Researcher: How does a small helical binder cover a largely greasy surface while accommodating the charged side chains and backbone groups around it? That is the problem at this site on an HU domain-containing protein from an Anaerolineales bacterium.

The target sequence: MATLIKVFRSLGPKVQLRGTVPQRELAQWISMRTGLNPNQVMLVLQEMKEAILYFNGLGMKVKLPGLGLFSPSINREGQYNINLRVDSDLRKGINATDAYSGPLENRQNIGIDNATLKAQWDLTHPDDPLEL

The starting minibinder, 68 residues long: DRDEDERIERLIRQAREMMARLERRLREFERSGNPEALEFFKKIIESLYEQAEEALRMLEEELRRARQ

Predicted starting complex, target first:
Amino acid sequence: MATLIKVFRSLGPKVQLRGTVPQRELAQWISMRTGLNPNQVMLVLQEMKEAILYFNGLGMKVKLPGLGLFSPSINREGQYNINLRVDSDLRKGINATDAYSGPLENRQNIGIDNATLKAQWDLTHPDDPLEL
Amino acid sequence: DRDEDERIERLIRQAREMMARLERRLREFERSGNPEALEFFKKIIESLYEQAEEALRMLEEELRRARQ
Repeated sequence: MATLIKVFRSLGPKVQLRGTVPQRELAQWISMRTGLNPNQVMLVLQEMKEAILYFNGLGMKVKLPGLGLFSPSINREGQYNINLRVDSDLRKGINATDAYSGPLENRQNIGIDNATLKAQWDLTHPDDPLEL
Repeated sequence: DRDEDERIERLIRQAREMMARLERRLREFERSGNPEALEFFKKIIESLYEQAEEALRMLEEELRRARQ
């Protein structure tokens, strides 16, 4: 018997990533839009990294307006982590009309109801049917 | 104590050096580029500068208390 969480993890819509923009390519893109020298852009990106490490190392959060909030945390084993809460402007922006134009897996399943999802799952998993 | 005082003094120096670099970057950007795009970077630099000022004030207070 399959749970709804298990089935949706398999058949739900998913972003298909096209790759990663390296930092130097990002700096060149920003340079073209702004008129800034690409090396000046790289230096500011490096300053942000150093500042995040410095302030998080003091137990202080770092707010980068328009980007997000960086906060330190520690686990049971004493390992530190830096957590990012993405700024609301970015979260809203990626959901704006036509903002996402990349590929999706299972695009046809956006908004799929449970009965249709069960029919798809059970057809290919007869030994593990979805229980609603 | 003395080891903690030296640690705090090092952290203060690092904050001041960061503020100096951020000021320099801001001046360089004000001389360049599209004003609208510069506003994004200026806002980030100004935010980091203000956060460094707060950290410096906190660390200076800690140092004063440690020396009393």

Modeller: All structures and binding changes here are computational predictions, unconfirmed by measurement. The binder lays two helices against the target. The first runs along the target's helical residues Leu43, Glu47, Tyr54 and Leu58, while the second reaches Met48, Phe55 and the strand containing Lys63. Each candidate carries one binder mutation and is compared with the parent, the best design so far.

Researcher: What does Ile44Tyr do in the second helix?

Modeller: It comes out behind in the prediction. Isoleucine rests on the target's Met48. Tyrosine keeps that contact, reaches Leu64, Pro65 and Leu67, and hydrogen-bonds to the Pro65 backbone, but the binder's Phe40 loses Leu67. The ring may be crowding a neighbor out of its place, so extra contacts need not mean a better fit.

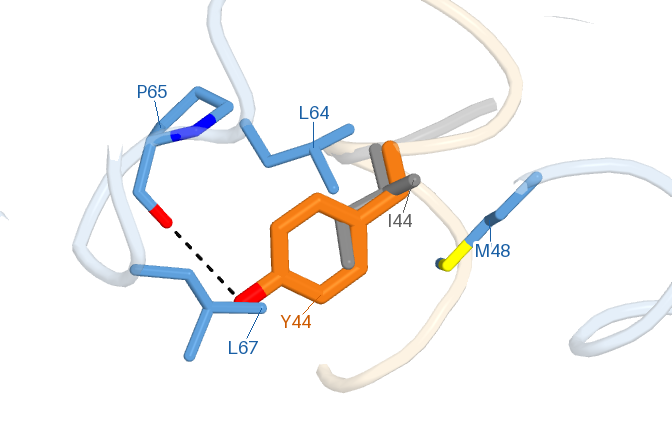
Ile44Tyr with the target's Met48, Leu64, Pro65 and Leu67, showing the old side chain in gray, the new one in orange and target residues in blue. Each close-up shows one of several predicted models, with close polar atoms joined by dashes; the text counts only contacts that most of the models share.

Researcher: And Gln51Asn, further along that helix?

Modeller: The predicted effect is negative. Glutamine lies against the target's Phe55 and hydrogen-bonds to the backbone of Lys63. Asparagine, one carbon shorter, still meets Phe55 but misses the bond. It probably suffers from keeping a polar amide in greasy surroundings with no partner to satisfy it.

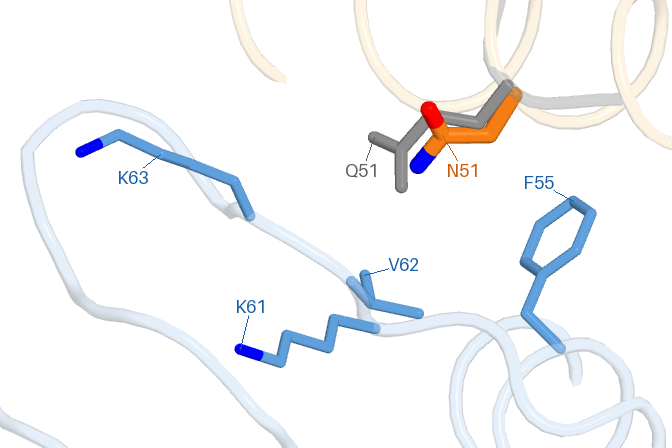
Gln51Asn with the target's Phe55, Lys61, Val62 and Lys63.

Researcher: How about Ser32Asn, near the end of the first helix?

Modeller: The prediction is essentially unchanged, so the parent stays. Serine only grazes the target's Leu36 and Gln40, and asparagine grazes Gln40 alone. The binder's Phe29 also loses Gln40, at no evident cost. This looks like an edge position where either small polar residue will do.

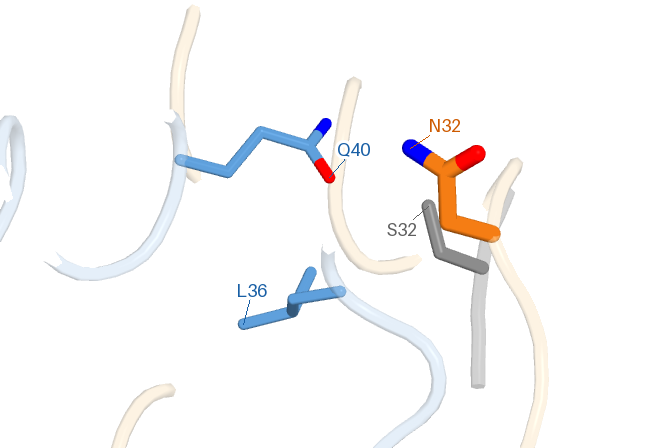
Ser32Asn with the target's Leu36 and Gln40.

Researcher: Lys43Glu reverses a charge on the second helix. What follows?

Modeller: The computed effect is neutral. Both side chains just brush the target's Pro65, and neither forms a salt bridge with the target, which may be why the sign matters little. The binder's Phe29 slips off Gln40 and its Phe41 off Leu36 without an apparent penalty.

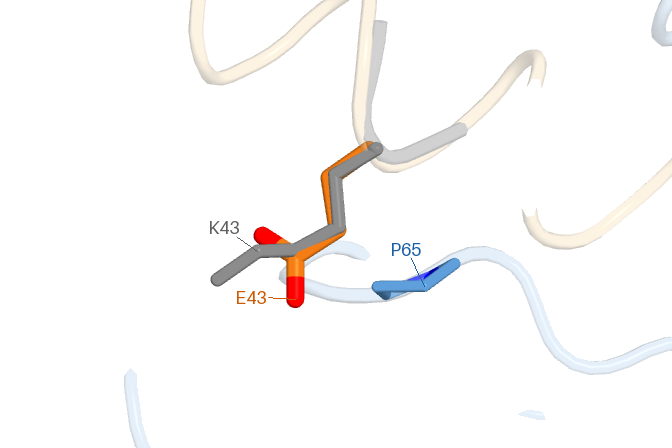
Lys43Glu with the target's Pro65.

Researcher: What about Arg21Asn in the first helix?

Modeller: The modelled interface deteriorates. Arginine lies along the target's Glu47 and forms salt bridges with both Glu47 and Glu50. Asparagine is short and uncharged, and hardly reaches Glu47. The binder's Phe29 loses Gln40 too, but the likelier cause is the missing positive charge opposite this acidic patch.

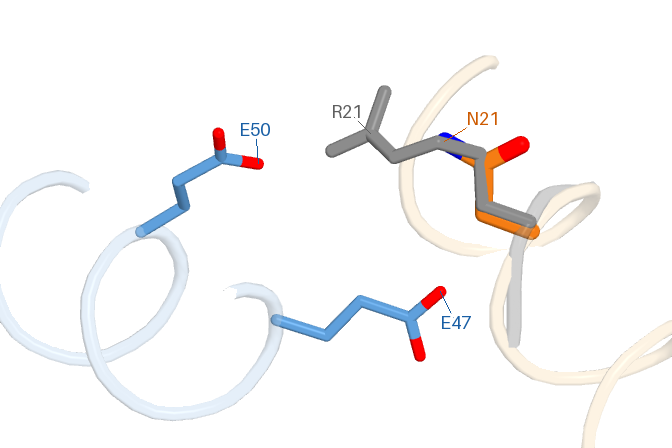
Arg21Asn with the target's Glu47 and Glu50.

Researcher: How does Gln51Arg fare?

Modeller: It falls far behind in the prediction. Glutamine fits against the target's Phe55 and the Lys63 backbone, but with arginine the binder has no reliable placement, so there are no new contacts to interpret. A long, charged side chain is plausibly hard to house in this hydrophobic spot, flanked by the target's own lysines.

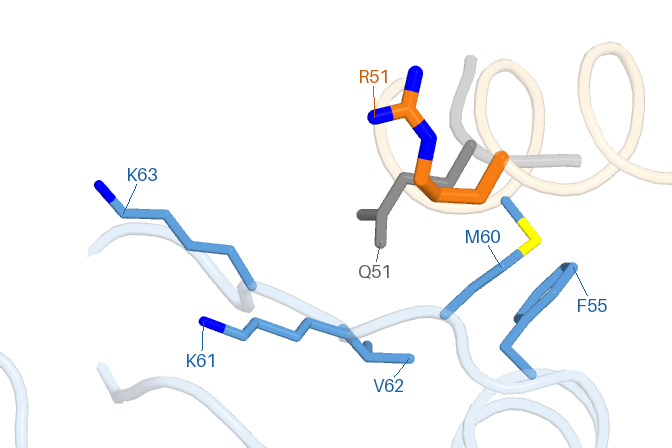
Gln51Arg with the target's Phe55, Met60, Lys61, Val62 and Lys63.

Researcher: And the candidate with Ile44Phe?

Modeller: That is computed to be unfavorable. Phenylalanine gives up isoleucine's contact with the target's Met48 and leans on Pro65 and Leu67 instead, while the binder's Phe29 loses Gln40. Tyrosine retains Met48 and also trails the parent, so the shared difficulty is probably an aromatic ring in a space suited to a compact, branched side chain.

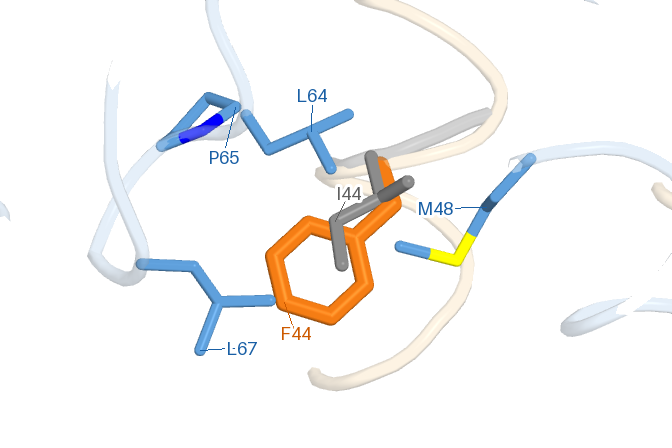
Ile44Phe with the target's Met48, Leu64, Pro65 and Leu67.

Researcher: What happens with Ala37Val, early in the second helix?

Modeller: It is predicted to diminish binding. Both residues sit against the target's Thr34. With valine, the binder's Leu38 gains Thr34 and Phe40 gains Gly66, while Phe29 loses Gln40 and Phe41 loses Leu36. Those trades give no clear explanation, though valine's extra bulk and weaker preference for helices could both contribute.

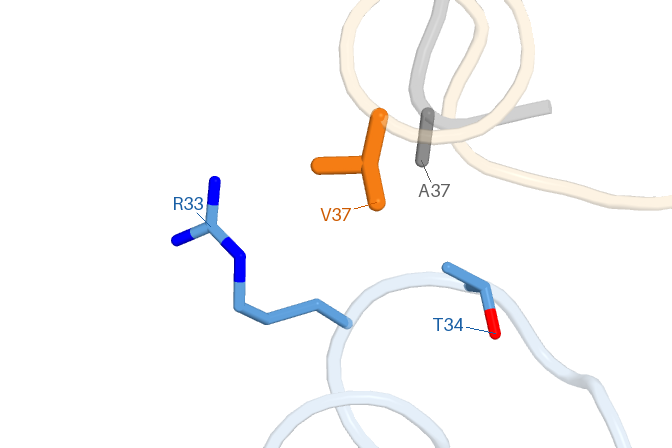
Ala37Val with the target's Arg33 and Thr34.

Researcher: Asn34Ser lies in the loop between the helices. What is its effect?

Modeller: A negative one, in the prediction. Asparagine nestles against the target's Thr34, and their backbones share a hydrogen bond. Serine loses that bond and keeps only a glancing touch, and the binder's Phe41 leaves Leu36. Since the bond involves main-chain atoms, asparagine may help by setting the shape of the loop.

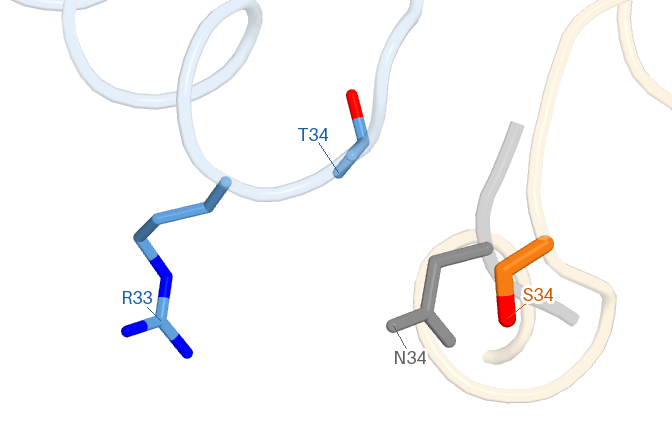
Asn34Ser with the target's Arg33 and Thr34.

Researcher: What does Arg25Tyr do in the first helix?

Modeller: The modelled interface improves, and this candidate becomes the parent. Arginine contacts only the target's Leu43, whereas tyrosine spreads over Leu43, Val44 and Glu47. The binder's Arg21 loses its packing on Glu47 and its bridge to Glu50, though it keeps the Glu47 bridge, and Phe41 loses Leu36. A broad ring covering this nonpolar part of the target helix apparently outweighs those losses.

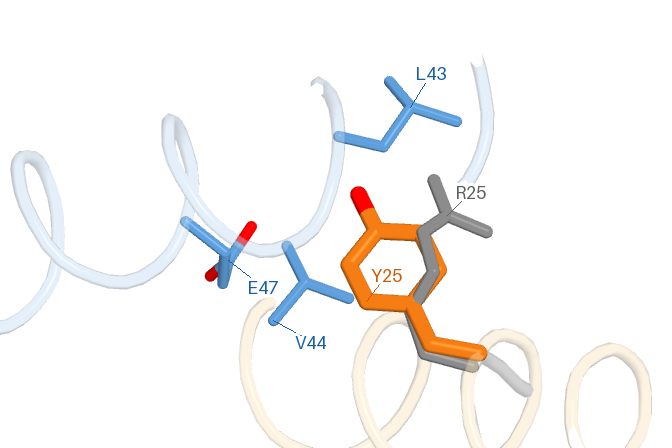
Arg25Tyr with the target's Leu43, Val44 and Glu47.

Researcher: With Tyr25 in place, how does Leu59Gln compare?

Modeller: It is predicted to diminish binding sharply. Leucine, late in the second helix, meets the target's Leu58, which glutamine scarcely touches. The binder's Ala52 also comes off Phe55, and new contacts from Leu11 to Tyr54 and Arg21 to Glu47 do not compensate. A polar amide likely loosens the hydrophobic seal at this end of the interface.

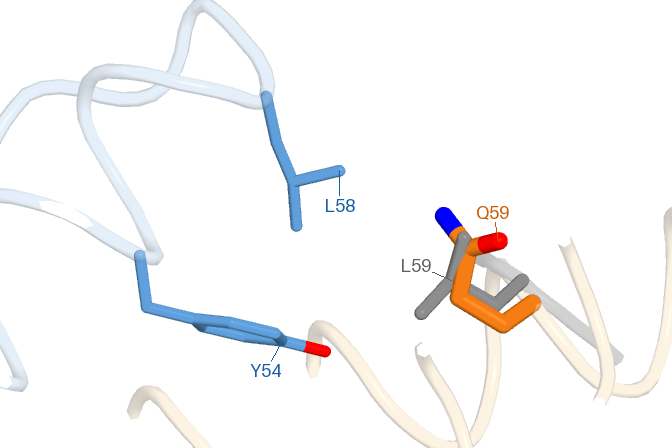
Leu59Gln with the target's Tyr54 and Leu58.

Researcher: And Arg31Glu, on the first helix?

Modeller: It comes out level with the parent in the prediction. Neither side chain has a lasting contact with the target, so the reversed charge presumably faces solvent. Arg31 stays.

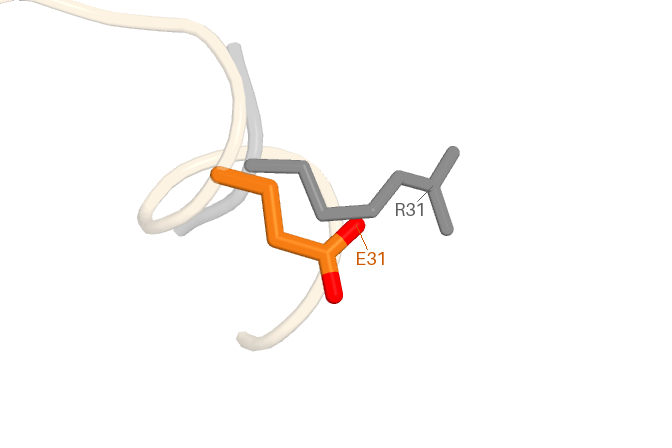
Arg31Glu, with no target residue near enough to be drawn.

Researcher: What about Gln51Leu?

Modeller: This one comes out ahead in the prediction and is carried forward alongside Tyr25. Leucine cannot make glutamine's hydrogen bond to the target's Lys63 backbone, but it keeps Phe55 and adds Val62. Asparagine loses the same bond with nothing in return. Together with the arginine result, this suggests a hydrophobic pocket where nonpolar filling is worth more than the bond.

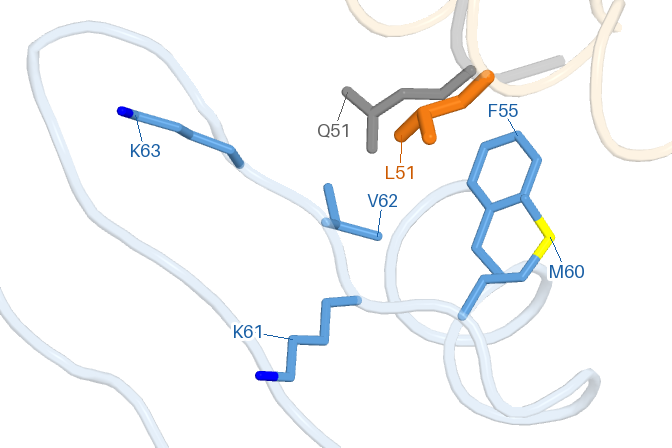
Gln51Leu with the target's Phe55, Met60, Lys61, Val62 and Lys63.

Researcher: Does Leu48Ile, a swap between isomers in the second helix, make a difference?

Modeller: Yes, it is computed to be unfavorable. In this parent, leucine contacts the target's Ala51 and Leu64. Isoleucine keeps both and adds Met48, but the binder's Tyr25 loses Val44. Moving the branch closer to the backbone may disturb how the helices settle on the target, although the contacts alone leave the cause uncertain.

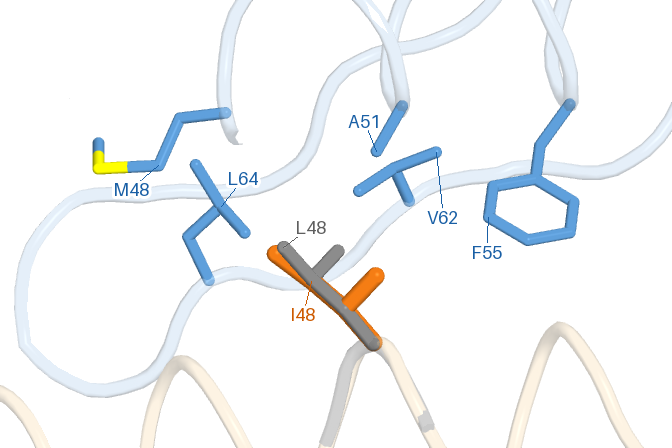
Leu48Ile with the target's Met48, Ala51, Phe55, Val62 and Leu64.

Researcher: How does Ala52Leu do, on the same helix?

Modeller: The predicted effect is strongly negative. Alanine's methyl group sits directly against the target's Phe55, and the leucine candidate yields no trustworthy bound arrangement. I infer that there is too little room for a larger side chain, however well its greasiness matches the surface.

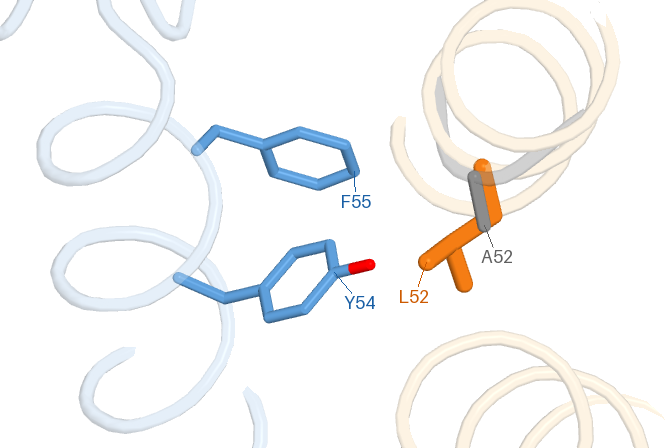
Ala52Leu with the target's Tyr54 and Phe55.

Researcher: Arg21Lys keeps the positive charge. What is the result?

Modeller: It ends up behind in the prediction. Lysine forms a salt bridge to the target's Glu47 just as arginine does, and the binder's Phe40 gains Gly66, so the contacts do not explain the drop. With asparagine also behind, arginine's reach and its broad, hydrogen-bonding guanidinium group may matter as well as its charge.

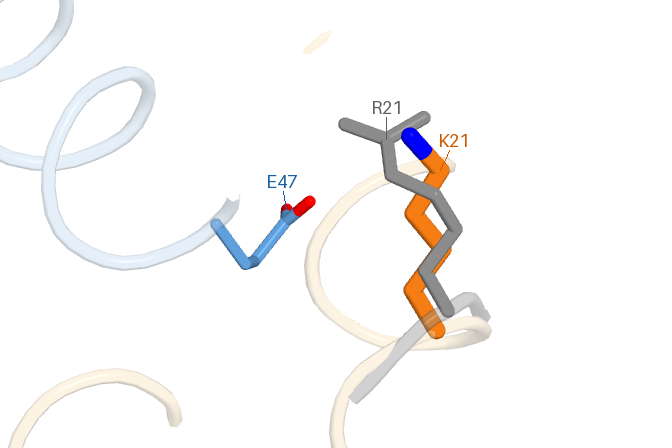
Arg21Lys with the target's Glu47.

Researcher: And Ala52Met?

Modeller: The modelled interface deteriorates severely. Methionine keeps alanine's contact with the target's Phe55 and reaches Tyr54, but the binder's Met18 loses Phe55, Tyr25 loses Leu43, and Ser47 loses its hydrogen bond to the Lys63 backbone. Losses on both helices suggest that even a flexible side chain acts as a wedge here, consistent with the leucine result.

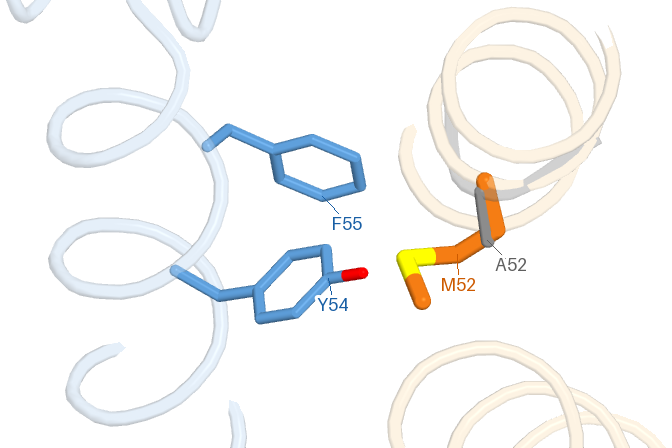
Ala52Met with the target's Tyr54 and Phe55.

Researcher: What comes of Glu9Leu, early in the first helix?

Modeller: The predicted effect is negligible, and Glu9 remains. Neither glutamate nor leucine holds a contact with the target. An added hydrophobic group presumably offers little when there is no target surface for it to cover.

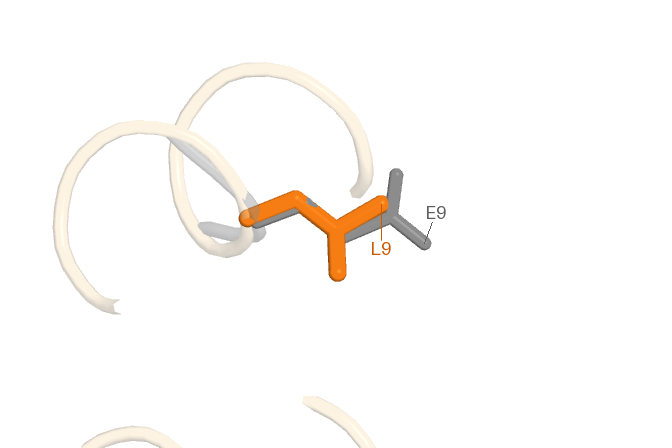
Glu9Leu, with no target residue close enough to appear.

Researcher: And Lys43Asp?

Modeller: The modelled interface holds steady, so the parent is kept. Lysine now rests on the target's Pro65, and aspartate does the same. As with glutamate, this position seems indifferent to the sign of the charge.

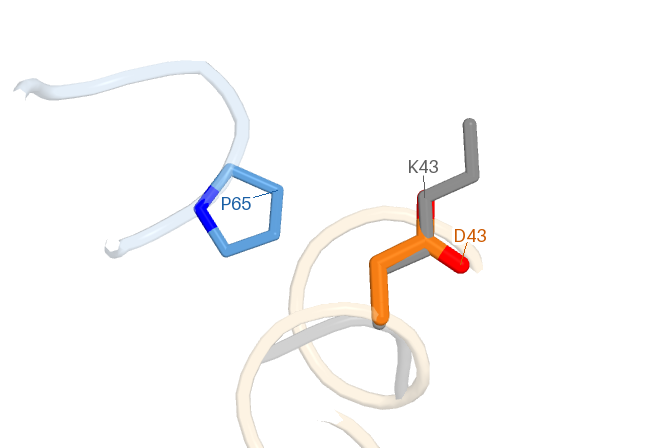
Lys43Asp with the target's Pro65.

Researcher: Which design is best overall?

Modeller: The one carrying Arg25Tyr+Gln51Leu. It comes out far ahead of the starting design in the prediction, with a confidently modelled interface, and each mutation was computed to be favorable when added separately.

Its sequence: DRDEDERIERLIRQAREMMARLERYLREFERSGNPEALEFFKKIIESLYELAEEALRMLEEELRRARQ

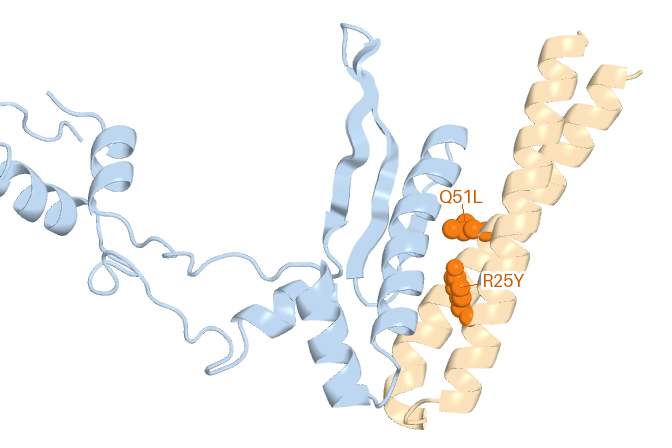
The whole final complex, with the target in pale blue, the binder in pale orange and the changed side chains, Tyr25 and Leu51, as orange spheres.

Researcher: So what does this target want from a binder?

Modeller: The predictions favor hydrophobic side chains matched closely to the available space. On the binder's first helix, that means Tyr25 across the target's Leu43, Val44 and Glu47. On the second, it means Ile44 on Met48, Leu48 on Ala51 and Leu64, Leu51 on Phe55 and Val62, and Leu59 on Leu58, with small alanines at 37 and 52. The binder's Met18, Phe29, Phe40 and Phe41 add nonpolar coverage, though no candidate tests them.

The favored polar anchors are the binder's Arg21, paired with the target's Glu47, and Asn34, with its backbone bond to Thr34. Binder positions 9, 31, 32 and 43 tolerate the changes tried but gain nothing from them. The predictions argue against aromatic rings at 44, isoleucine at 48, valine at 37 and replacing Arg21 or Asn34 with shorter residues. Above all, they disfavor arginine at 51, glutamine at 59 and bulk at 52, where the binder lies close against the target's Phe55.